The binding site on this DsrE family protein from Thiomicrospira offers little exposed hydrophobic surface. Aspartates and lysines lie close together around a polar helix end and a glycine-containing loop, so a binder side chain that reaches an opposite charge may also approach a like one. All structures and outcomes described here are computed, and none has been confirmed by experiment.

Target sequence: MKKLLAGIATLWIMAFSAQAEYVKPNITHEPYGNQKVVYQMNTSNVDMQVQILRNINNHVRAVGADNMDLKVVVFAGGMSALETTKPEIVSAIDNLRSQGVGFSICNNTLKARNVDWRTLKDVKETDVVPAGVAELAYLQGKGYIYVRP

Starting minibinder sequence: ELKVKVKSEDDYRAVLRLFGKALQMYFEGKLPNFEELLEKLKELMRKKGIENWEEYAEVAREILKEIKEEGIEDEVEARIFFFKEMERRAVPAN

A model of the two together, with the target as the first chain:
Amino acid sequence: MKKLLAGIATLWIMAFSAQAEYVKPNITHEPYGNQKVVYQMNTSNVDMQVQILRNINNHVRAVGADNMDLKVVVFAGGMSALETTKPEIVSAIDNLRSQGVGFSICNNTLKARNVDWRTLKDVKETDVVPAGVAELAYLQGKGYIYVRP
Amino acid sequence: ELKVKVKSEDDYRAVLRLFGKALQMYFEGKLPNFEELLEKLKELMRKKGIENWEEYAEVAREILKEIKEEGIEDEVEARIFFFKEMERRAVPAN
């Protein structure tokens, strides 16, 4: 009797777990409106870079690209996201740039790593900023909300 | 091919966003063809205050023709194609 009840409970748990899937909720949240946002990208960890780029894409989709002014400030280890040939990162950045997301690169990082900005994929001279952290503060002074996923 | 001078990087990125909006409306069935897509983009750029919106509109016209000629029928693919073509045609102001 205990073994049969344990077998039934185990089967019920497995069946319940198989049914524990995402259920689309009825979301009634008001539209987010216009947003000005600056994201920090300073990690060299590839998984974190992918996660940050996904968070940005979700943000743009939720607000609507035409309602966004979104900038990404890249410095320190984050520069590897602009150097990489990993298709996952390259295509994510292309997708975000196609939606008007701007990417800035810290000149101090370029100097410290002895990197010519012209070698970074699709980086223009006007994308180079004097200092990454100073740019974050500068943009916040201009009404950009800072986000660090 | 036509090119456009980028007088403001913020304006350039806004043009990309506004094209994405007009493209989304086209794929949602709210705009019947690329001609109406272009007219919507012009309206959006004017409303946004893009100084040289006429230059952007003429380049966008050419890129839309290329999208049609390439047979691109996916919204994301079309948006990325537009971005890559605009990057080639967008030149510094000085």
């Amino acid at each position: 009797m205990k073994k049969l009840l344990a077998g039934i409970a185990t089967l019920w748990i497995m069946a319940f777990s198989a049914q524990a899937e995402y259920v689309k909720p009825n979301i009634t949240h008001e539209p987010y409106g216009n947003q000005k946002v600056v994201y920090q990208m300073n990690t060299s960890n590839v998984d974190m870079q992918v996660q940050i780029l996904r968070n940005i894409n979700n943000h743009v989709r939720a607000v609507g690209a035409d309602n966004m002014d979104l900038k990404v400030v890249v410095f320190a280890g984050g520069m590897s996201a602009l150097e990489t040939t990993k298709p996952e990162i390259v295509s994510a950045i292309d997708n975000l740039r196609s939606q008007g997301v701007g990417f800035s690169i810290c000149n101090n990082t370029l100097k410290a790593r002895n990197v010519d900005w012209r070698t970074l994929k699709d980086v223009k001279e006007t994308d180079v900023v004097p200092a990454g952290v100073a740019e974050l503060a500068y943009l916040q002074g201009k009404g950009y909300i800072y986000v660090r996923p | 091919e036509l090119k456009v001078k980028v007088k403001s990087e913020d304006d350039y990125r806004a043009v990309l966003r506004l094209f994405g909006k007009a493209l989304q409306m086209y794929f949602e069935g709210k705009l019947p063809n690329f001609e109406e897509l272009l007219e919507k983009l012009k309206e959006l750029m004017r409303k946004k205050g893009i100084e040289n919106w006429e230059e952007y509109a003429e380049v966008a016209r050419e890129i839309l023709k290329e999208i049609k000629e390439e047979g691109i029928e996916d919204e994301v693919e079309a948006r990325i194609f537009f971005f890559k073509e605009m990057e080639r045609r967008a030149v510094p102001a000085n």

The 94-residue binder meets the target through helix 1 (E9, D10, R13, L16, R17, K21) and helix 4 (R79, F83, K84, E87). Substitutions always refer to the binder. Each variant is built on and compared with the parent sequence, meaning the best design up to that point.

With L2P, E87L and A90S, predicted affinity falls sharply. In helix 4, L87 trades the glutamate's salt bridge to target K124 for nonpolar contact with target D122 and K124. Positions 2 and 90, in a loop and a strand, make no lasting target contact. The lost charge pair or the proline's backbone restriction could be responsible, but the variant does not separate them.

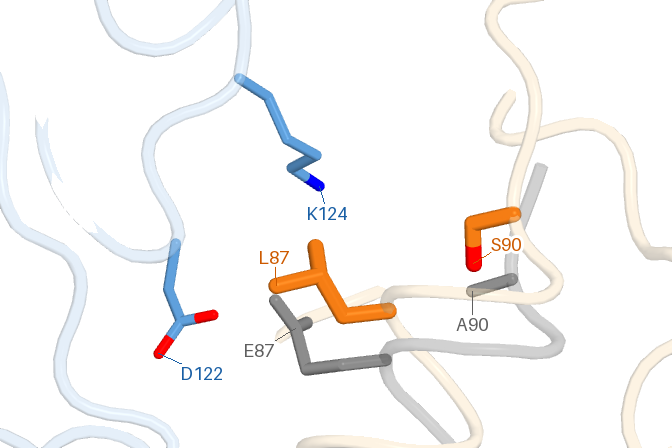
E87L and A90S near target D122 and K124, with old side chains gray, new ones orange and target residues blue. Dashes in these pictures mark polar contacts in a single prediction; the text counts only contacts that most of the models share.

E9W, V76F and F83W make the modelled interaction much weaker, and the binder cannot be placed reliably. In the parent, E9 pairs with target K124 and hydrogen-bonds to T126, V76 grazes target N95, and F83 lies against target R97 and S98. Larger aromatic rings may fit poorly here, and tryptophan cannot reproduce the salt bridge.

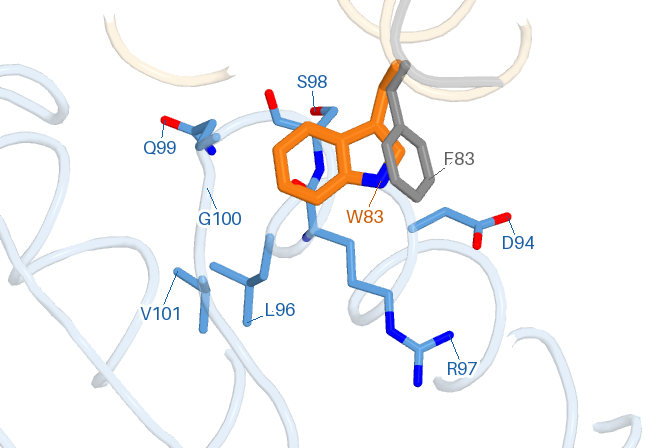
F83W superimposed on the parent pose, with target D94 and L96 through V101.

The variant carrying E9Q, R13E and E87I comes out far behind in the prediction, with no dependable binding geometry. It removes the acidic partners of target K124 and reverses the charge of R13, which rests on target G100 and G102. Glutamate might seem suited to nearby target K71, but target D69 is also in this region.

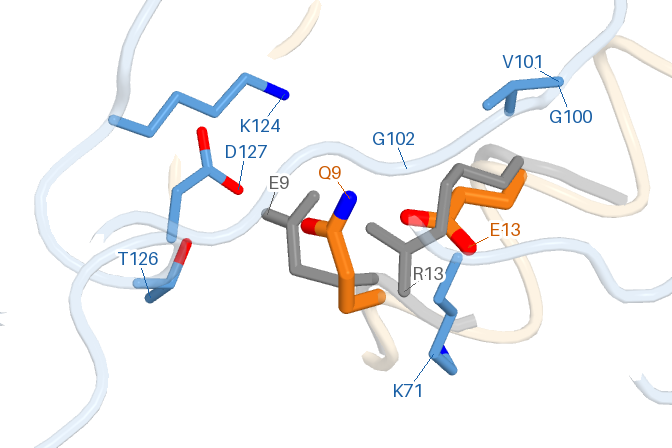
R13E and E9Q superimposed on the parent pose, with target K71, G100, G102 and K124.

E9Q, D10P and E87Q leave predicted affinity essentially unchanged, and the parent sequence is kept. The salt bridges to target K124 and K71 disappear, but Q87 hydrogen-bonds to the backbone of target D122 and, through its own backbone, to K124. Binder R13 gains a salt bridge to target D69 and a hydrogen bond to the G100 backbone, while binder K21 pairs with target D66. These gains may offset the losses.

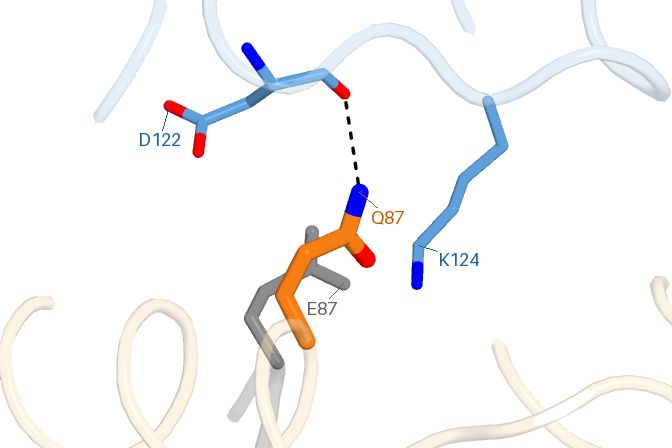
E87Q beside target D122 and K124.

Combining R79E, I80L and F83Q in helix 4 greatly weakens the modelled interaction and leaves the binder's position uncertain. The parent's R79 hydrogen-bonds to target N95 and S98 and lies along S98 and Q99, whereas I80 only brushes this helix. Glutamate lacks arginine's reach and hydrogen-bond donors, and glutamine lacks the flat face of F83, so either change could loosen this patch.

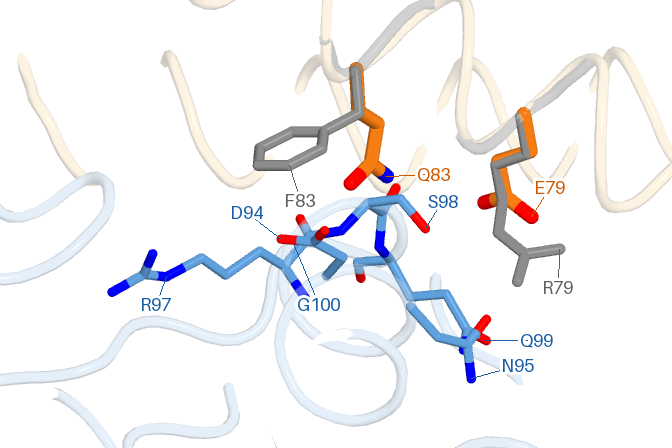
R79E and F83Q superimposed on the parent pose, with target N95, R97, S98 and Q99.

For D10M, I80V and K84E, the fall in predicted affinity is large. M10 gives up the salt bridge to target K71, and V80 settles against target D94. The charge reversal at position 84 creates a salt bridge to target K121 but turns the attraction to D94 into repulsion. Since the previous loss of D10 was tolerated, the reversal is a plausible cause.

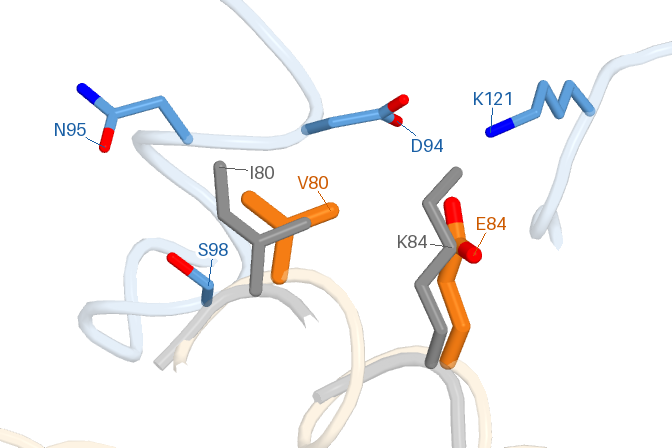
K84E and I80V with target D94, N95, S98 and K121.

L18F, R79Q and F83Y put the design far behind in the prediction, without a trustworthy pose. L18 in helix 1 has no regular target contact, while the other substitutions again alter the patch around target S98. Glutamine can donate hydrogen bonds but is shorter than arginine, and tyrosine adds a hydroxyl that may need room or a partner.

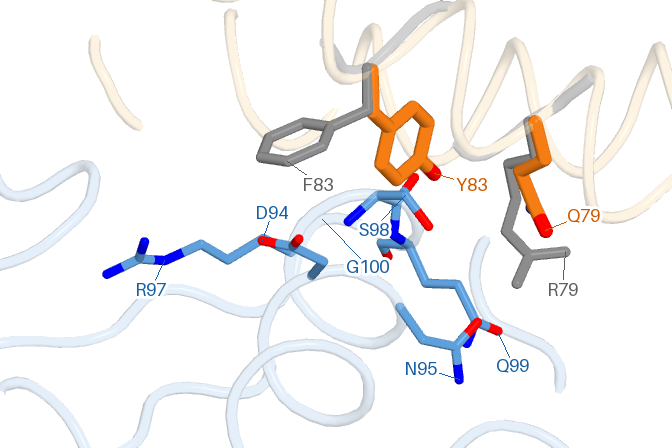
R79Q and F83Y superimposed on the parent pose, with target N95, R97, S98 and Q99.

With E9Q, L16Y and E87D, the modelled interaction gets weaker. Q9 keeps the hydrogen bond to target T126 but loses the salt bridge. D87 still pairs with target K124, although it now sits near the like charge of D122. Y16 only skims target R97, S98 and G100, where leucine rested on G100. Repulsion and a looser fit may outweigh the salt bridges that binder R13 and K21 gain.

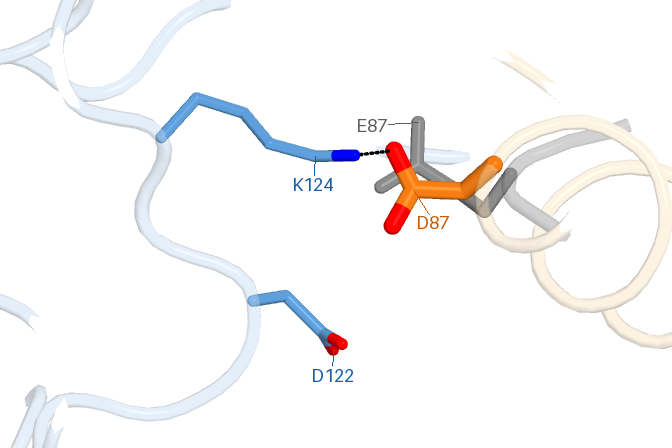
E87D beside target D122 and K124.

Predicted affinity drops steeply with E9D, R13D and K21R. Neither short aspartate keeps a stable target contact, although R21 forms a salt bridge with target D66. The binder shifts toward target R61, separating binder D10 from target K71 and binder L16 from target G100. This suggests that helix 1 depends on side-chain reach as well as charge.

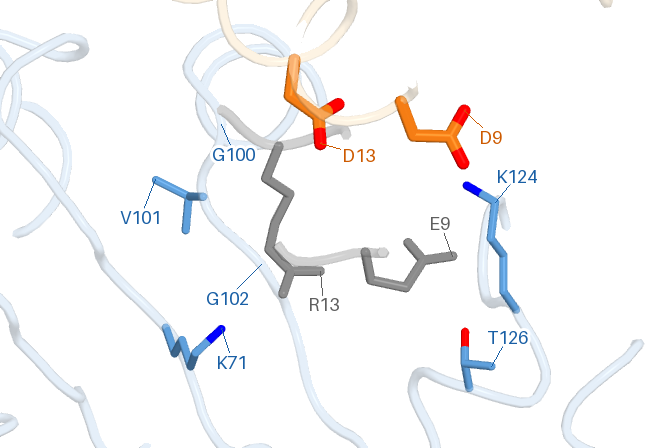
R13D and E9D with target K71, G100, G102, K124 and T126.

R13K, L16I and K21I yield a much weaker modelled interaction and no reliable placement. Lysine preserves the charge at position 13 but lacks the flat guanidinium group that can lie over a glycine backbone. Isoleucine changes the shape facing target G100 at position 16 and removes the positive charge beside target D66 at position 21. Any of these could matter.

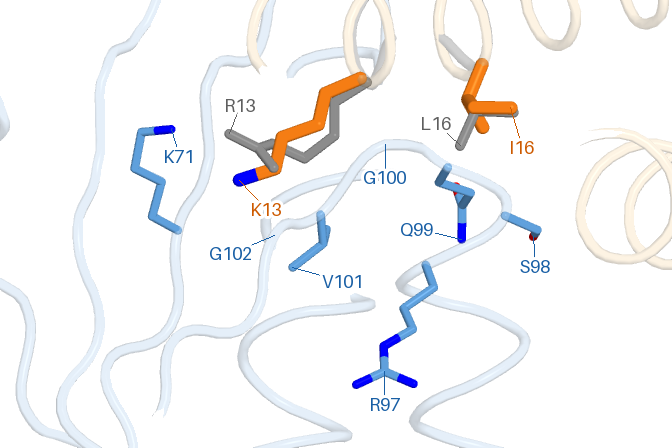
R13K and L16I superimposed on the parent pose, with target K71 and R97 through G102.

Together, K21V, F83L and E87R come out far behind in the prediction. V21 still touches target D66, and L83 still meets target R97 and S98, though with a smaller, nonaromatic surface. R87 exchanges the salt bridge to target K124 for one to D122 and approaches the positive target R97. That repulsion may contribute, but the largely preserved contacts do not explain so large a loss.

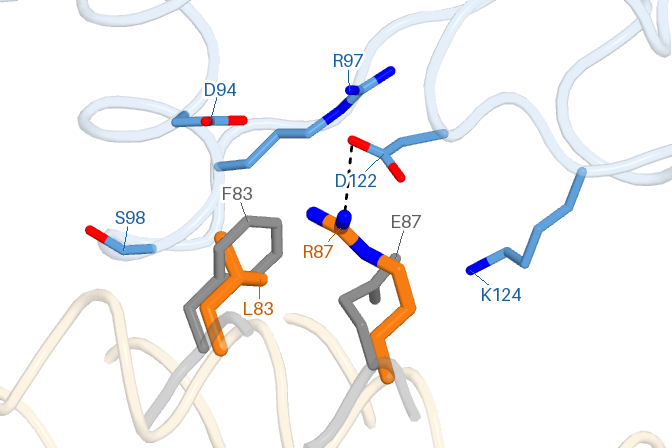
F83L and E87R with target D94, R97, S98, D122 and K124.

When E9L, R13S and L16N are introduced into helix 1, predicted affinity falls a long way and the pose becomes indeterminate. L9 cannot make the polar bonds to target K124 and T126. Serine and asparagine replace the longer or more hydrophobic side chains that cover target G100, probably leaving that loop poorly supported.

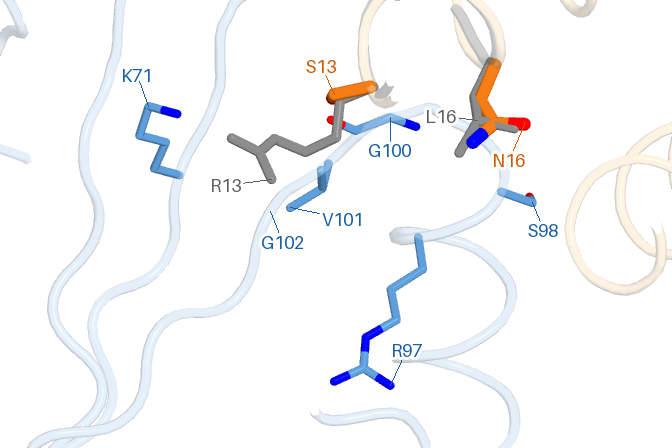
R13S and L16N superimposed on the parent pose, with target K71 and G100 through G102.

D10S, L16Q and K84R weaken the modelled interaction considerably. R84 pairs with both target D94 and D122, but S10 loses target K71, and Q16 leaves target G100 for a glancing contact with S98. The binder shifts toward target R61, pulling binder R13 off G100 and binder E9 away from target K124. Extra charge pairing on helix 4 apparently cannot compensate for a displaced helix 1.

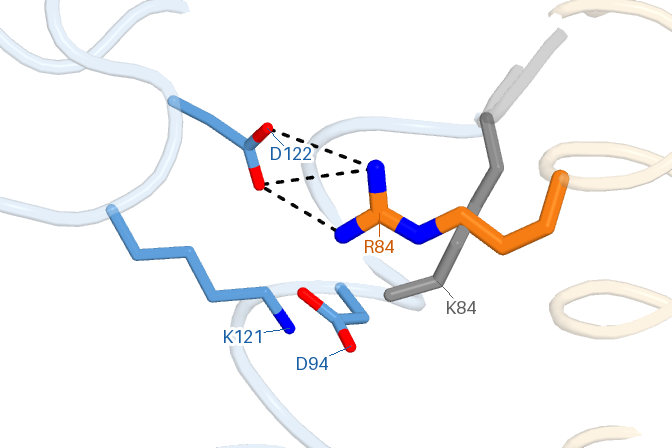
K84R with target D94, K121 and D122.

With E66K, I80V and E87L, predicted affinity rises, and this variant becomes the parent sequence. Binder K66, in helix 3, makes no persistent target contact. V80 rests against target D94, and L87 replaces the salt bridge with nonpolar contact along target D122 and K124. Binder R13 gains a salt bridge to target D69 and a hydrogen bond to the G100 backbone, while binder R17 loses some packing.

Both I80V and E87L also occur in much weaker variants, and the R13 bonds have appeared without a net gain, so the benefit seems to belong to the combination. The result does show that leucine is acceptable at position 87, which shifts suspicion in the first variant toward L2P or A90S.

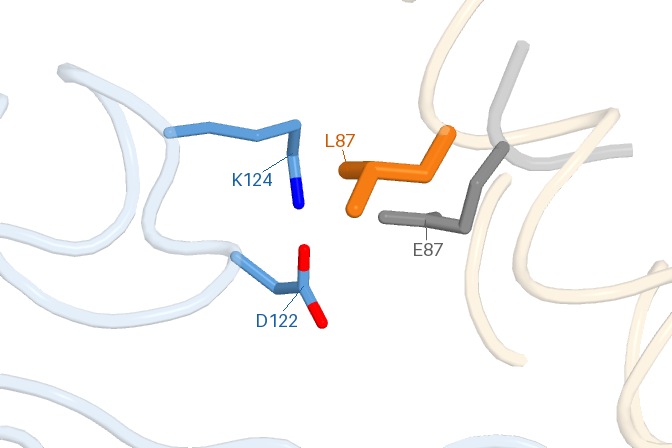
E87L beside target D122 and K124.

R13P, L16M and R79Y fall far behind the new parent in the prediction, and no pose is well supported. Proline cannot make the R13 bonds to target D69 and G100 and may distort helix 1. Methionine changes the shape against G100, while tyrosine is unlikely to reproduce the hydrogen bonds from R79 to target N95 and S98.

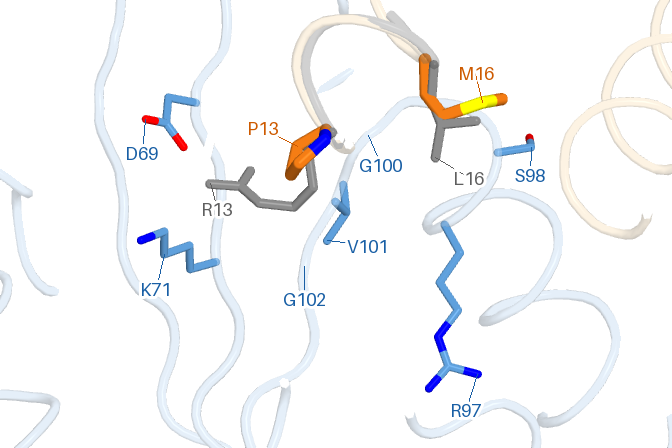
R13P and L16M superimposed on the parent pose, with target D69, K71 and G100.

The modelled interaction becomes much weaker with E9G, L16K and R17F, and the binder's placement is unresolved. Glycine removes the side chain that binds target K124 and T126, and lysine introduces charge at the nonpolar contact with target G100. Phenylalanine cannot donate the hydrogen bond that R17 makes to the backbone of target M68.

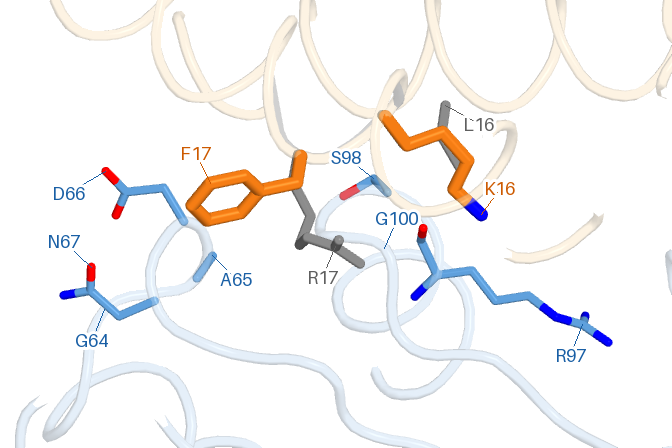
R17F and L16K superimposed on the parent pose, with target G64 through N67, R97, S98 and G100.

K66L, I72L and A78V lower predicted affinity markedly. These positions, in helix 3, a loop and helix 4, have no consistent target contact before or after substitution, yet the binder adopts a different pose. Direct contacts do not explain this, and altered packing within the binder is one possibility.

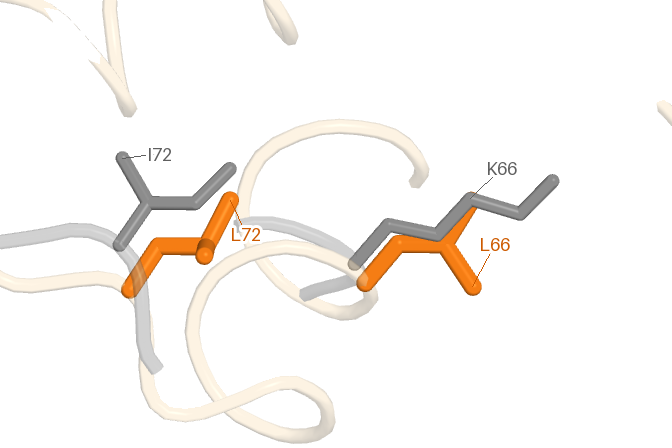
K66L and I72L with the parent binder superimposed on the new pose, and no target residue close enough to be drawn.

I50V, E70L and A90S come out ahead in the prediction and are carried forward. These binder positions, in a loop, helix 3 and a strand, make no sustained target contact. Binder R17 regains packing against target A65, a small change that hardly explains the gain, so the effect may be indirect. With A90S accepted here, L2P is the likelier liability in the first variant, although it is never tested alone.

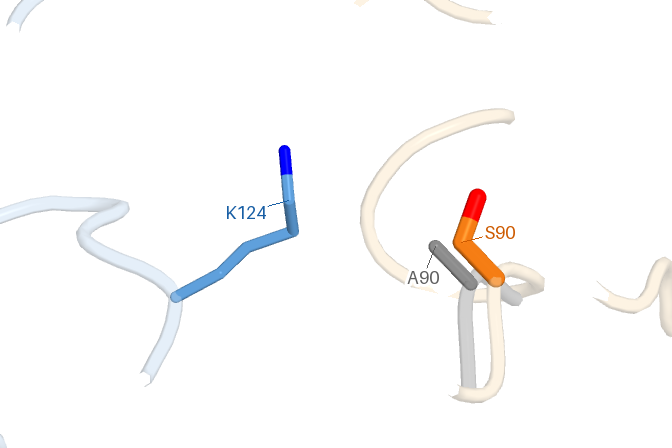
A90S with target K124.

The best design overall carries I50V, E66K, E70L, I80V, E87L and A90S. Its predicted affinity is far above that of the starting design, and its interface is modelled with confidence.

Final sequence: ELKVKVKSEDDYRAVLRLFGKALQMYFEGKLPNFEELLEKLKELMRKKGVENWEEYAEVAREILKKIKELGIEDEVEARVFFFKEMLRRSVPAN

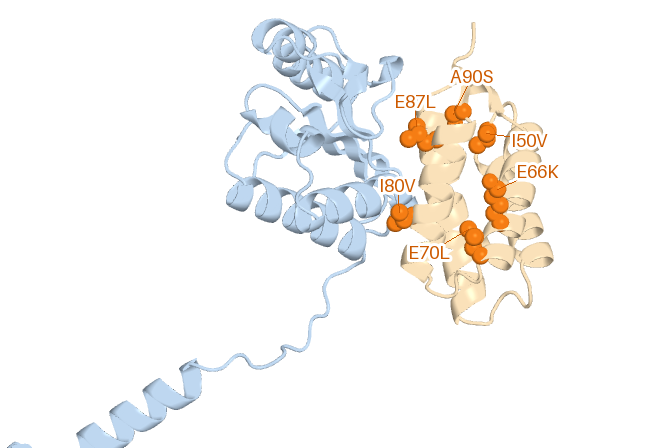
The whole final complex, with the target pale blue, the binder pale orange and side chains that differ from the start as orange spheres.

Because substitutions are always combined, the preferences at individual positions remain inferences. On helix 1, the predictions favor arginine at position 13 to reach target D69 and the G100 backbone, and leucine at 16 to cover G100. They also support arginine at 17 for the target M68 backbone and lysine at 21 for target D66. E9 usefully engages target K124 and T126, but its charge and that of D10 can be lost when other contacts compensate.

On helix 4, the predictions favor arginine at 79 for target N95 and S98, phenylalanine at 83 against target R97 and S98, and lysine at 84 for target D94 and D122. Valine at 80 and leucine at 87 fit the best combination, and position 87 needs no salt bridge. The changes to avoid are replacing R13, L16, R79 or F83, even conservatively, and placing an acid at 84 beside target D94. Substitutions away from the interface also need checking, since they can move predicted affinity in either direction.